User: The target is an HPt domain-containing protein from Novosphingobium, possibly a single domain of it: MDLIDRELTLSQFEALPPEVVAPLCEATASDLREWSLRLLEAVVAEDPEAVRRARHSLKGLCANFGADSVMQHAGGDLRPPEARARFQDCIEATITAVLAIAAPLIPQ

The starting binder is a nanobody: QLQLVESGGGLVQAGGSMRLSCAASGSILFKIMGWHRQAPGKQRELVAAIMQRVPLYDDSVKGRFTISRDNTKNTVYLQMNSLKVEDTAVYYCARARSFGGEPDYWGQGTQVTVSS

Structure prediction before any mutation:
């Protein structure tokens, strides 16, 4: 299971004016972190409607990059603390992968 | 199936302002949303797009038009200021897979006519 679809991700950033690439990366990282935390909070709170909303939001965001590994973890059983830790690690690795694709396209 | 419905078009004098709305039948959170326009005898062209909170504008409208979204109302807006006769077109709301790619959902369009 790949962290991201590299070809899709590159095509998203190459279609953009260079000046918007860095702000989009910042927005992506911020939103992935925010909604991952909302999902984990909903799991701990045993709030299934909040879980569903957070999964739906993550699915929408991840579709832009083909982030299948995030969605596999997000859809799994996140009640065990070690599963939540693996999910958080996957989120950070995904952010790193997106930024690595975008970095050559950001003006100095 | 996502449905997009535009509203707010009409007749306006050059130099005036107009706000278009696009109501979506489903969630637009983290969708790539955009406005396109088609003038008579011309091809449809991208006017503005928004990915998350980051907007992108065609050079011909930069500084005059503002795209925005309200994710709680599943609505995308296009605020058009300092309108020119050459802005006359049918304006379409669309969802795109990429900022430069072909949209996979289109609204029906709303006419904007700018008179001198």
């Amino acid at each position: 299971m790949d962290l991201i679809d590299r070809e899709l991700t590159l095509s998203q950033f190459e279609a953009l004016p260079p000046e918007v690439v860095a702000p989009l990366c910042e927005a992506t990282a911020s939103d992935l972190r925010e909604w991952s935390l909302r999902l984990l909070e909903a799991v701990v709170a045993e709030d299934p409607e909040a879980v569903r909303r957070a999964r739906h939001s993550l699915k929408g965001l991840c579709a832009n990059f083909g982030a299948d590994s995030v969605m596999q973890h997000a859809g799994g059983d996140l009640r065990p603390p070690e599963a939540r830790a693996r999910f958080q690690d996957c989120i950070e690795a995904t952010i790193t992968a997106v930024l690595a694709i975008a970095a050559p396209l950001i003006p100095q | 199936q996502l449905q997009l419905v535009e509203s707010g078009g009409g007749l306006v004098q050059a130099g005036g302002s107009m706000r278009l709305s696009c109501a979506a039948s489903g969630s637009i959170l983290f969708k790539i949303m955009g406005w396109h326009r088609q003038a008579p005898g011309k091809q449809r062209e991208l006017v503005a797009a928004i990915m998350q909170r980051v907007p992108l504008y065609d050079d011909s409208v930069k500084g005059r038009f503002t795209i925005s979204r309200d994710n709680t109302k599943n609505t995308v807006y296009l605020q058009m200021n300092s309108l020119k006769v050459e802005d006359t077109a049918v304006y379409y709301c669309a969802r795109a897979r990429s900022f430069g790619g072909e949209p996979d959902y289109w609204g029906q369009g709303t006419q904007v006519t700018v008179s001198s």

Where do they meet?

Advisor: The site is mostly helical. Target L16, P17, L24, L61 and F65 offer nonpolar surface, alongside polar Q12 and N64. Target D31 and E19 form salt bridges with binder R53 and K62, respectively. Numbering runs sequentially along each chain, without an antibody scheme. All structures and binding changes here are computed predictions, not observations.

User: Binder L29, in CDR1, touches target S57. What does L29→R do?

Advisor: Predicted affinity is lower than for the starting design, which remains the reference, meaning the best design so far and the basis of each new variant. No reliable pose emerges, so the cause is unclear.

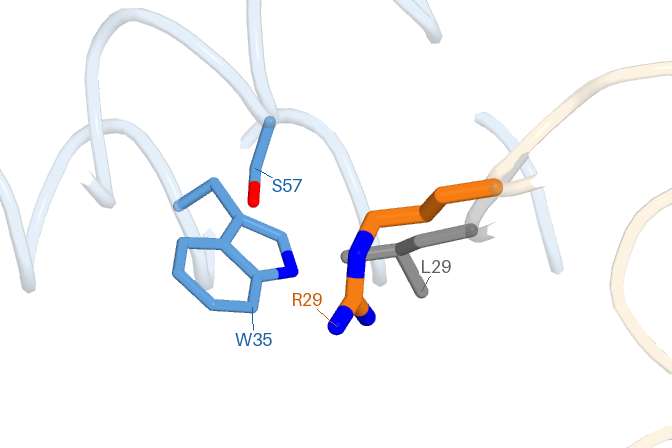
L29→R near target W35 and S57, with the old side chain gray, the new one orange and target residues blue. These views use one predicted model apiece and draw its polar contacts as dashes; the discussion ignores those that don't recur across predictions.

User: In CDR2, Q52 hydrogen-bonds to target T28, D31 and the backbone of A27. What about Q52→R?

Advisor: This variant scores far below the reference and cannot be placed with confidence. Arginine may be too long, or its charge too costly to bury, despite the nearby acid.

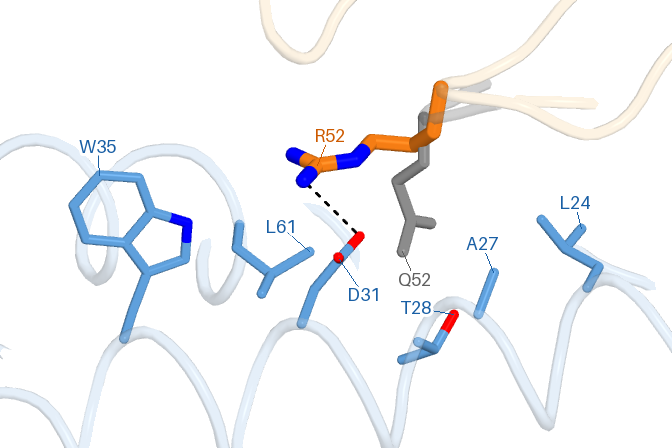
Q52→R among target L24, A27, T28, D31, W35 and L61.

User: And Q52→L, in place of the same hydrogen-bonding glutamine?

Advisor: It comes out behind in the prediction. Leucine meets target L24, A27, T28 and L61, but that packing apparently does not repay the lost hydrogen bonds here.

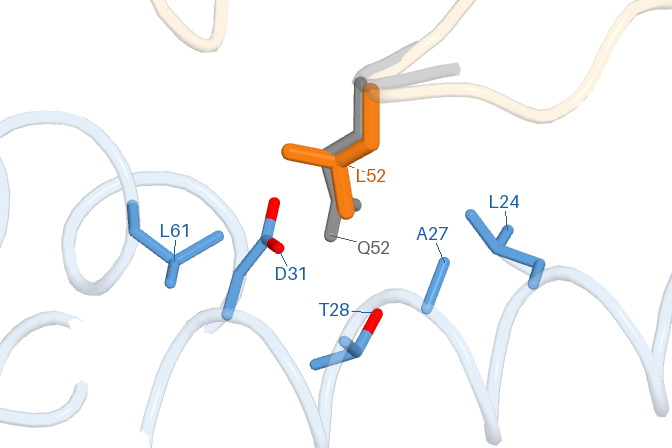
Q52→L beside target L24, A27, T28, D31 and L61.

User: G100, in CDR3, only grazes target A15. How does G100→L fare?

Advisor: Predicted affinity is higher, and this variant becomes the reference. Leucine rests against target A15 and L16, probably covering nonpolar loop surface that glycine leaves open.

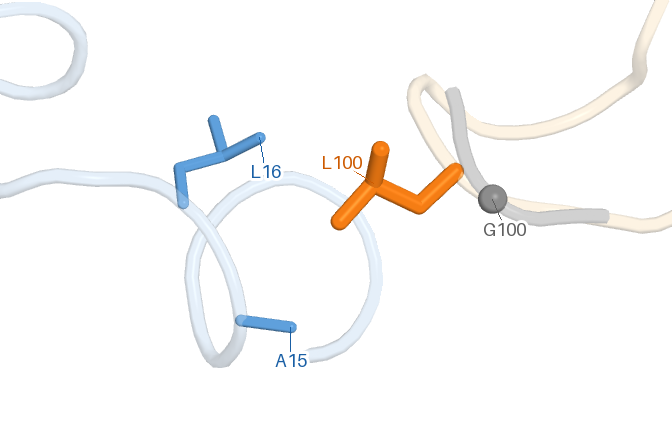
G100→L with target A15 and L16.

User: F30, in CDR1, contacts target D31, W35, S57, G60 and L61, and its backbone hydrogen-bonds to N64. What happens with F30→L?

Advisor: It scores below the reference. Leucine keeps only target D31, S57 and L61, while binder M51 loses target N64 and binder Q52 loses target A27. The broad ring likely fills this patch and steadies its neighbours.

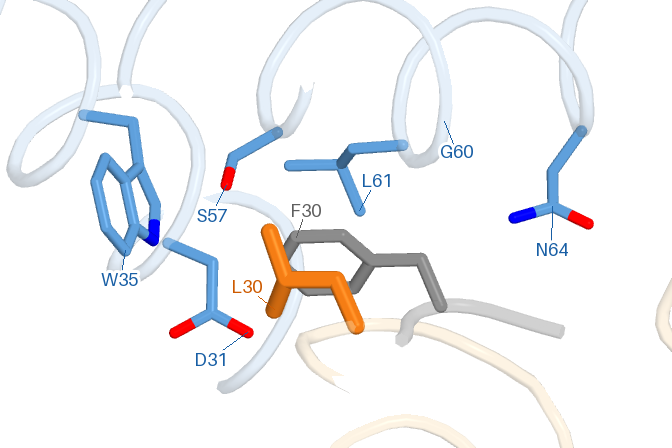
F30→L amid target D31, W35, S57, G60, L61 and N64.

User: With L100 in place, what does L29→R do at the contact with target S57?

Advisor: The variant falls behind in the prediction. Arginine lies against target W35 instead and finds no salt bridge, so its charge may bring little in return.

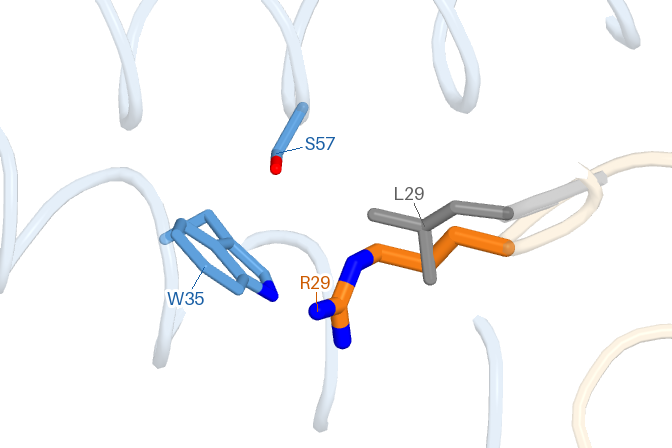
L29→R beside target W35 and S57.

User: And Q52→L on this reference, where glutamine touches target A27 and hydrogen-bonds to its backbone, T28 and D31?

Advisor: Predicted affinity is again lower. Leucine reaches target L24, A27, T28 and L61, and the exchange of polar bonds for packing still seems unfavorable by itself.

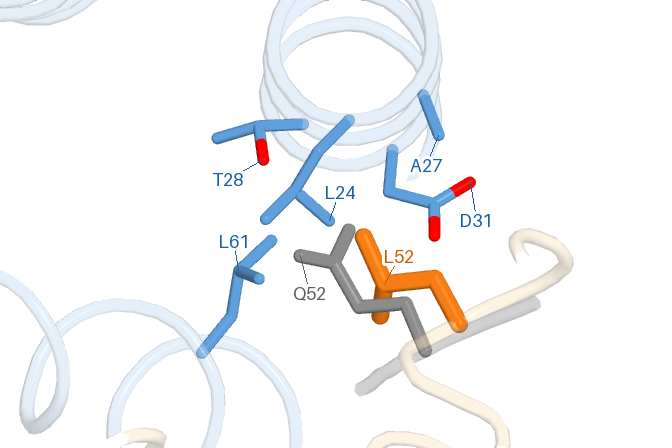
Q52→L with target L24, A27, T28, D31 and L61.

User: What if Q52→K replaces that glutamine at target A27, T28 and D31?

Advisor: It scores far below the reference, with no dependable pose. Together with arginine, this suggests that the position tolerates long, positive side chains poorly.

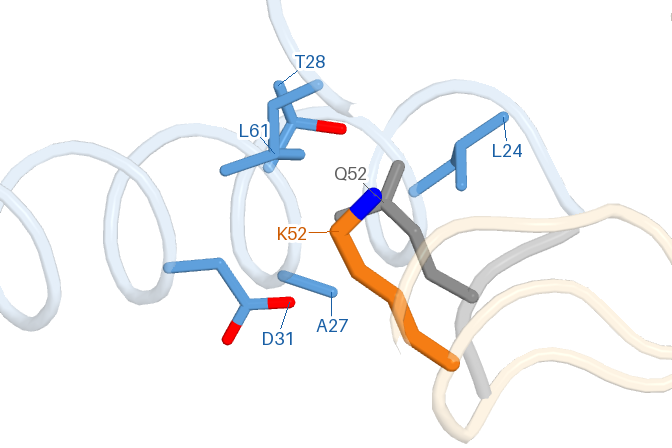
Q52→K near target L24, A27, T28, D31 and L61.

User: M51, in CDR2, contacts target L24, N64 and F65, while binder Q52 bonds to target A27, T28 and D31. What about M51→F together with Q52→L?

Advisor: The pair comes out far ahead in the prediction, and both replacements enter the reference. F51 keeps methionine's partners, and L52 contacts target L24, A27, T28 and L61. Since Q52→L alone scores below the same reference, phenylalanine makes the difference, perhaps by completing a snug nonpolar patch around target L24. Whether F51 needs leucine beside it is untested.

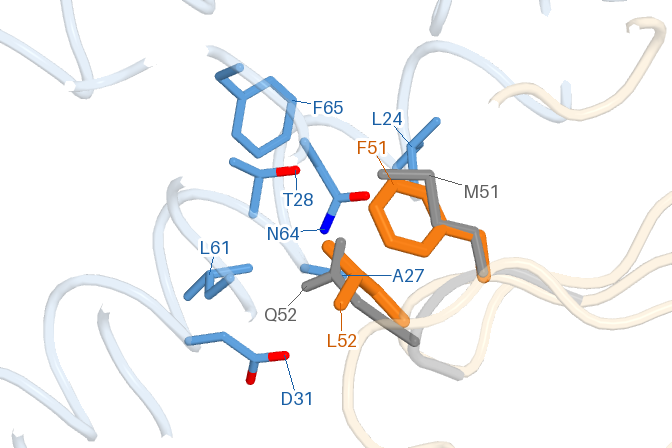
M51→F and Q52→L with target L24, A27, T28, D31, L61, N64 and F65.

User: L56, also in CDR2, leans on target P17. What does L56→V give?

Advisor: Lower predicted affinity. Valine touches target P17 and V20, but binder F99 loses target L24 and binder L100 loses target L16. The shorter side chain may shift how the nanobody sits.

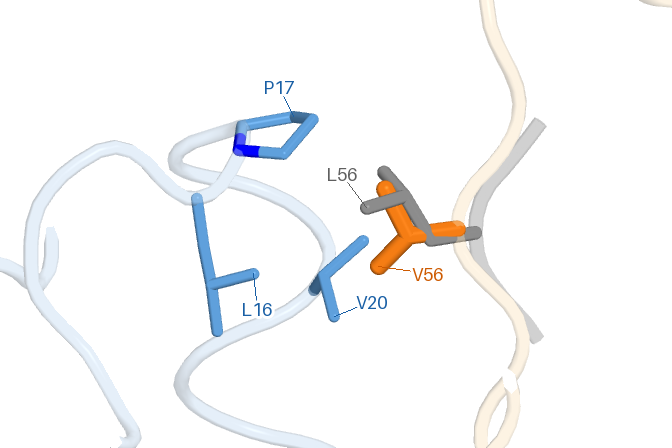
L56→V near target L16, P17 and V20.

User: Binder L52 contacts target L24, A27, T28 and L61, and binder L100 covers target A15 and L16. How does L52→I with L100→G do?

Advisor: It lands far behind in the prediction, and its pose is uncertain. Glycine undoes an earlier gain, and isoleucine's branch near the backbone may fit poorly, but their effects cannot be separated.

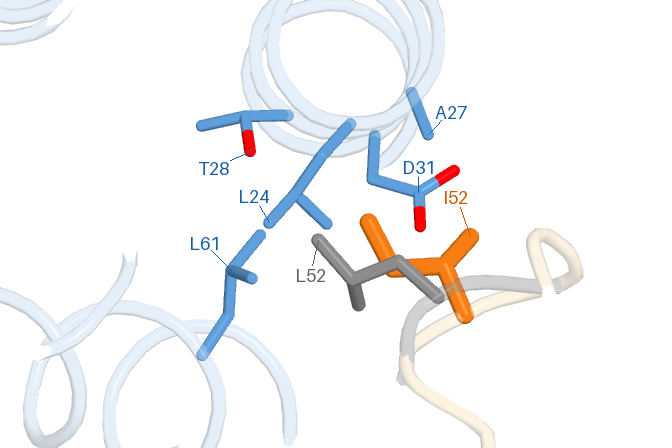
L52→I, with the variant laid onto the earlier design's pose, near target L24, A27, T28, D31 and L61.

User: Binder F51 meets target L24, N64 and F65, and R97 in CDR3 has a backbone hydrogen bond to target Q12. What about F51→V with R97→Q?

Advisor: Predicted affinity is much lower. V51 retains only target L24, and Q97 makes no lasting contact. Binder R53 gains a hydrogen bond to the target A27 backbone, but binder F30 loses its bond to target N64, and binder L100 loses target L16. Valine probably underfills the space, though either replacement could be responsible.

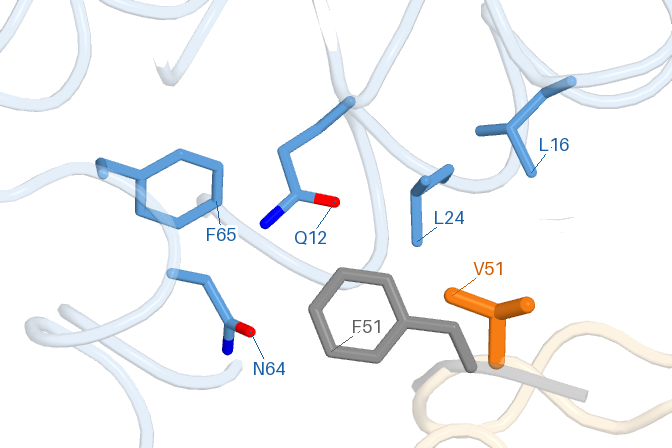
F51→V with target Q12, L16, L24, N64 and F65.

User: And R97→G alone, at that backbone bond to target Q12?

Advisor: This scores far below the reference. The bond survives, so the contacts do not explain the result. Arginine might support the shape of CDR3, or offer a favorable charge toward this acidic target.

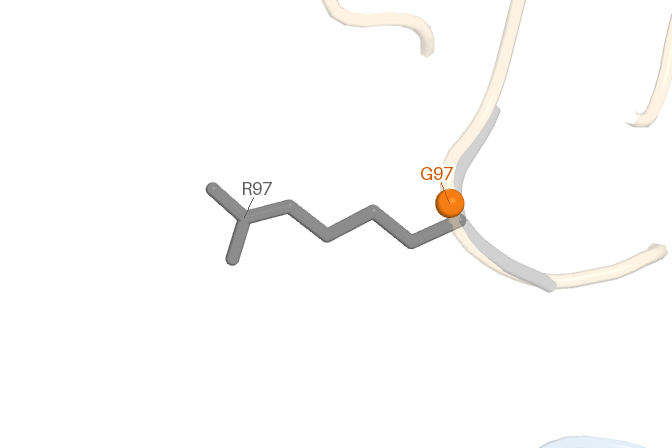
R97→G, with no target residue close enough to be drawn.

User: V54, in CDR2, touches target V20, P23 and L24. What follows from V54→I?

Advisor: The variant comes out behind in the prediction. Isoleucine keeps target P23 and L24 but trades V20 for A27, perhaps because the extra bulk does not fit where valine sits.

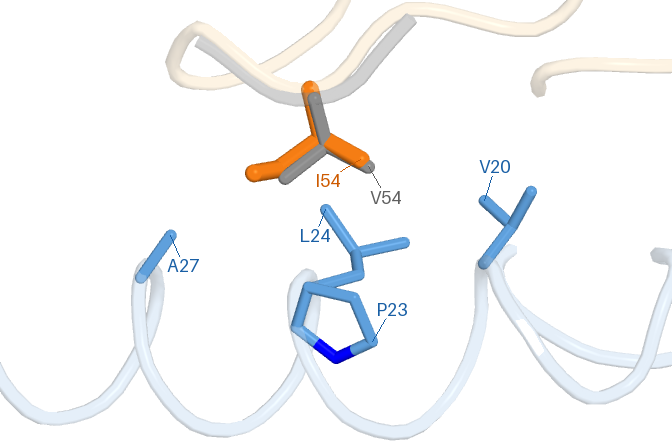
V54→I beside target V20, P23, L24 and A27.

User: S98, in CDR3, just brushes target S11 and Q12. What about S98→T?

Advisor: It scores above the reference and takes its place. Threonine settles against both residues, and binder F99 gains a backbone hydrogen bond to target Q12. The added methyl group may improve the fit and steady the loop.

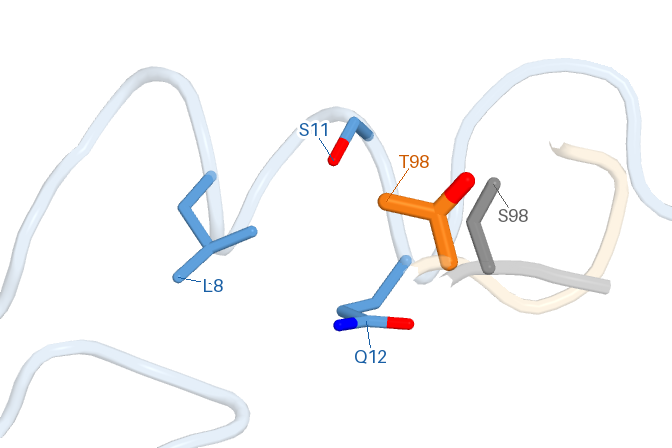
S98→T near target L8, S11 and Q12.

User: Besides that bond, binder F99 contacts target L16 and L24, while binder L100 covers target A15 and L16. How do F99→L and L100→W fare together?

Advisor: Predicted affinity is far lower. L99 keeps target L16 but loses L24 and the Q12 bond, while W100 still touches target A15 and L16. Losing the phenylalanine ring is a plausible cause, but tryptophan's bulk could also contribute.

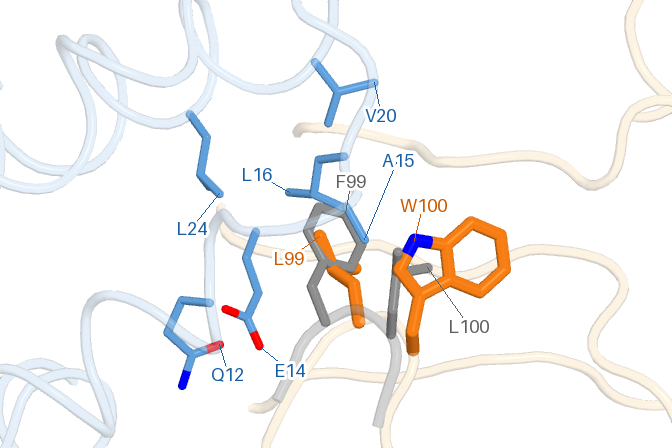
F99→L and L100→W with target Q12, E14, A15, L16, V20 and L24.

User: Binder T98 sits against target S11 and Q12. What does T98→K do?

Advisor: It comes out about level in the prediction, and the reference keeps threonine. Lysine touches only target S11, so this side chain's contact with Q12 seems dispensable.

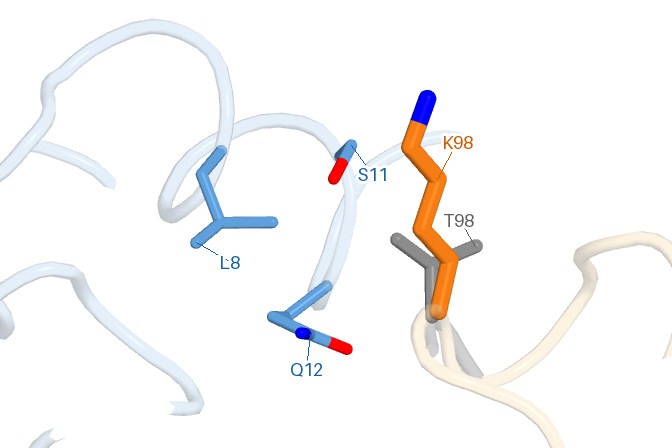
T98→K near target L8, S11 and Q12.

User: And L56→K, where leucine rests on target P17?

Advisor: It scores far below the reference and yields no trustworthy pose. A charged group probably suits the nonpolar proline ring poorly.

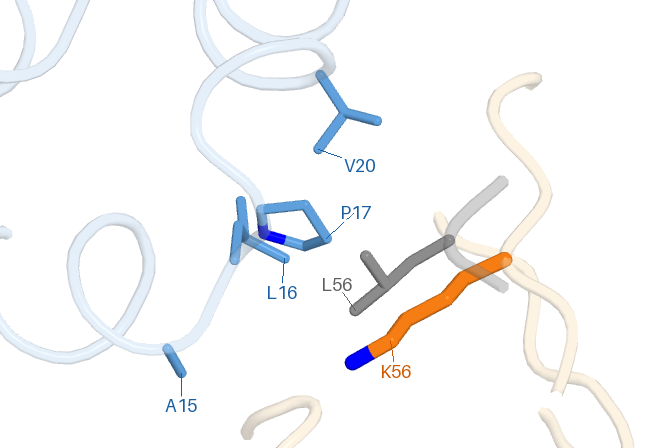
L56→K near target A15, L16, P17 and V20.

User: Which design is best overall, and what does this target want?

Advisor: The best carries M51→F, Q52→L, S98→T and G100→L: QLQLVESGGGLVQAGGSMRLSCAASGSILFKIMGWHRQAPGKQRELVAAIFLRVPLYDDSVKGRFTISRDNTKNTVYLQMNSLKVEDTAVYYCARARTFLGEPDYWGQGTQVTVSS

Its predicted affinity is far higher than the starting design's, and its interface is modelled with confidence.

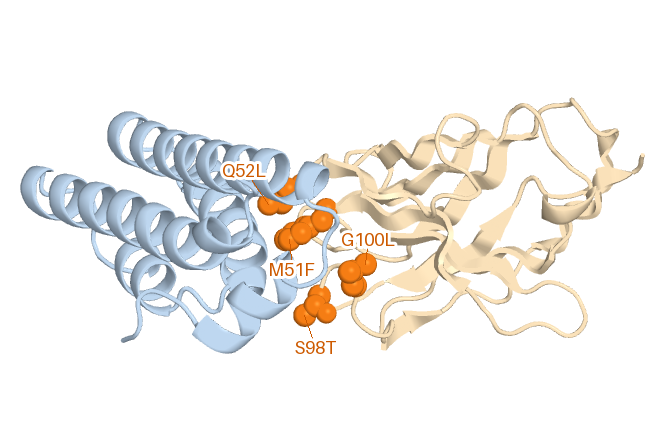
The whole final complex, target pale blue and binder pale orange, with side chains that differ from the start as orange spheres.

The predictions favor a closely fitted nonpolar interface built on three binder rings: F30 against target W35 and L61, F51 against target L24, N64 and F65, and F99 against target L16 and L24, though F99 is only tested in a double replacement. Around them, they favor valine at 54 and leucines at 56 and 100, which cover the target loop from A15 to P17. Leucine works at 52 beside F51, whereas glutamine does better beside M51.

Among the binder's polar positions, the predictions favor keeping R97 and using threonine at 98, where lysine does about as well. The salt bridges from R53 and K62 persist, but their value is untested. The changes to avoid are positive charge at 29, 52 or 56, a smaller side chain at 30 or 56 and probably at 51 or 99, extra bulk at 54, and glycine at 97 or 100.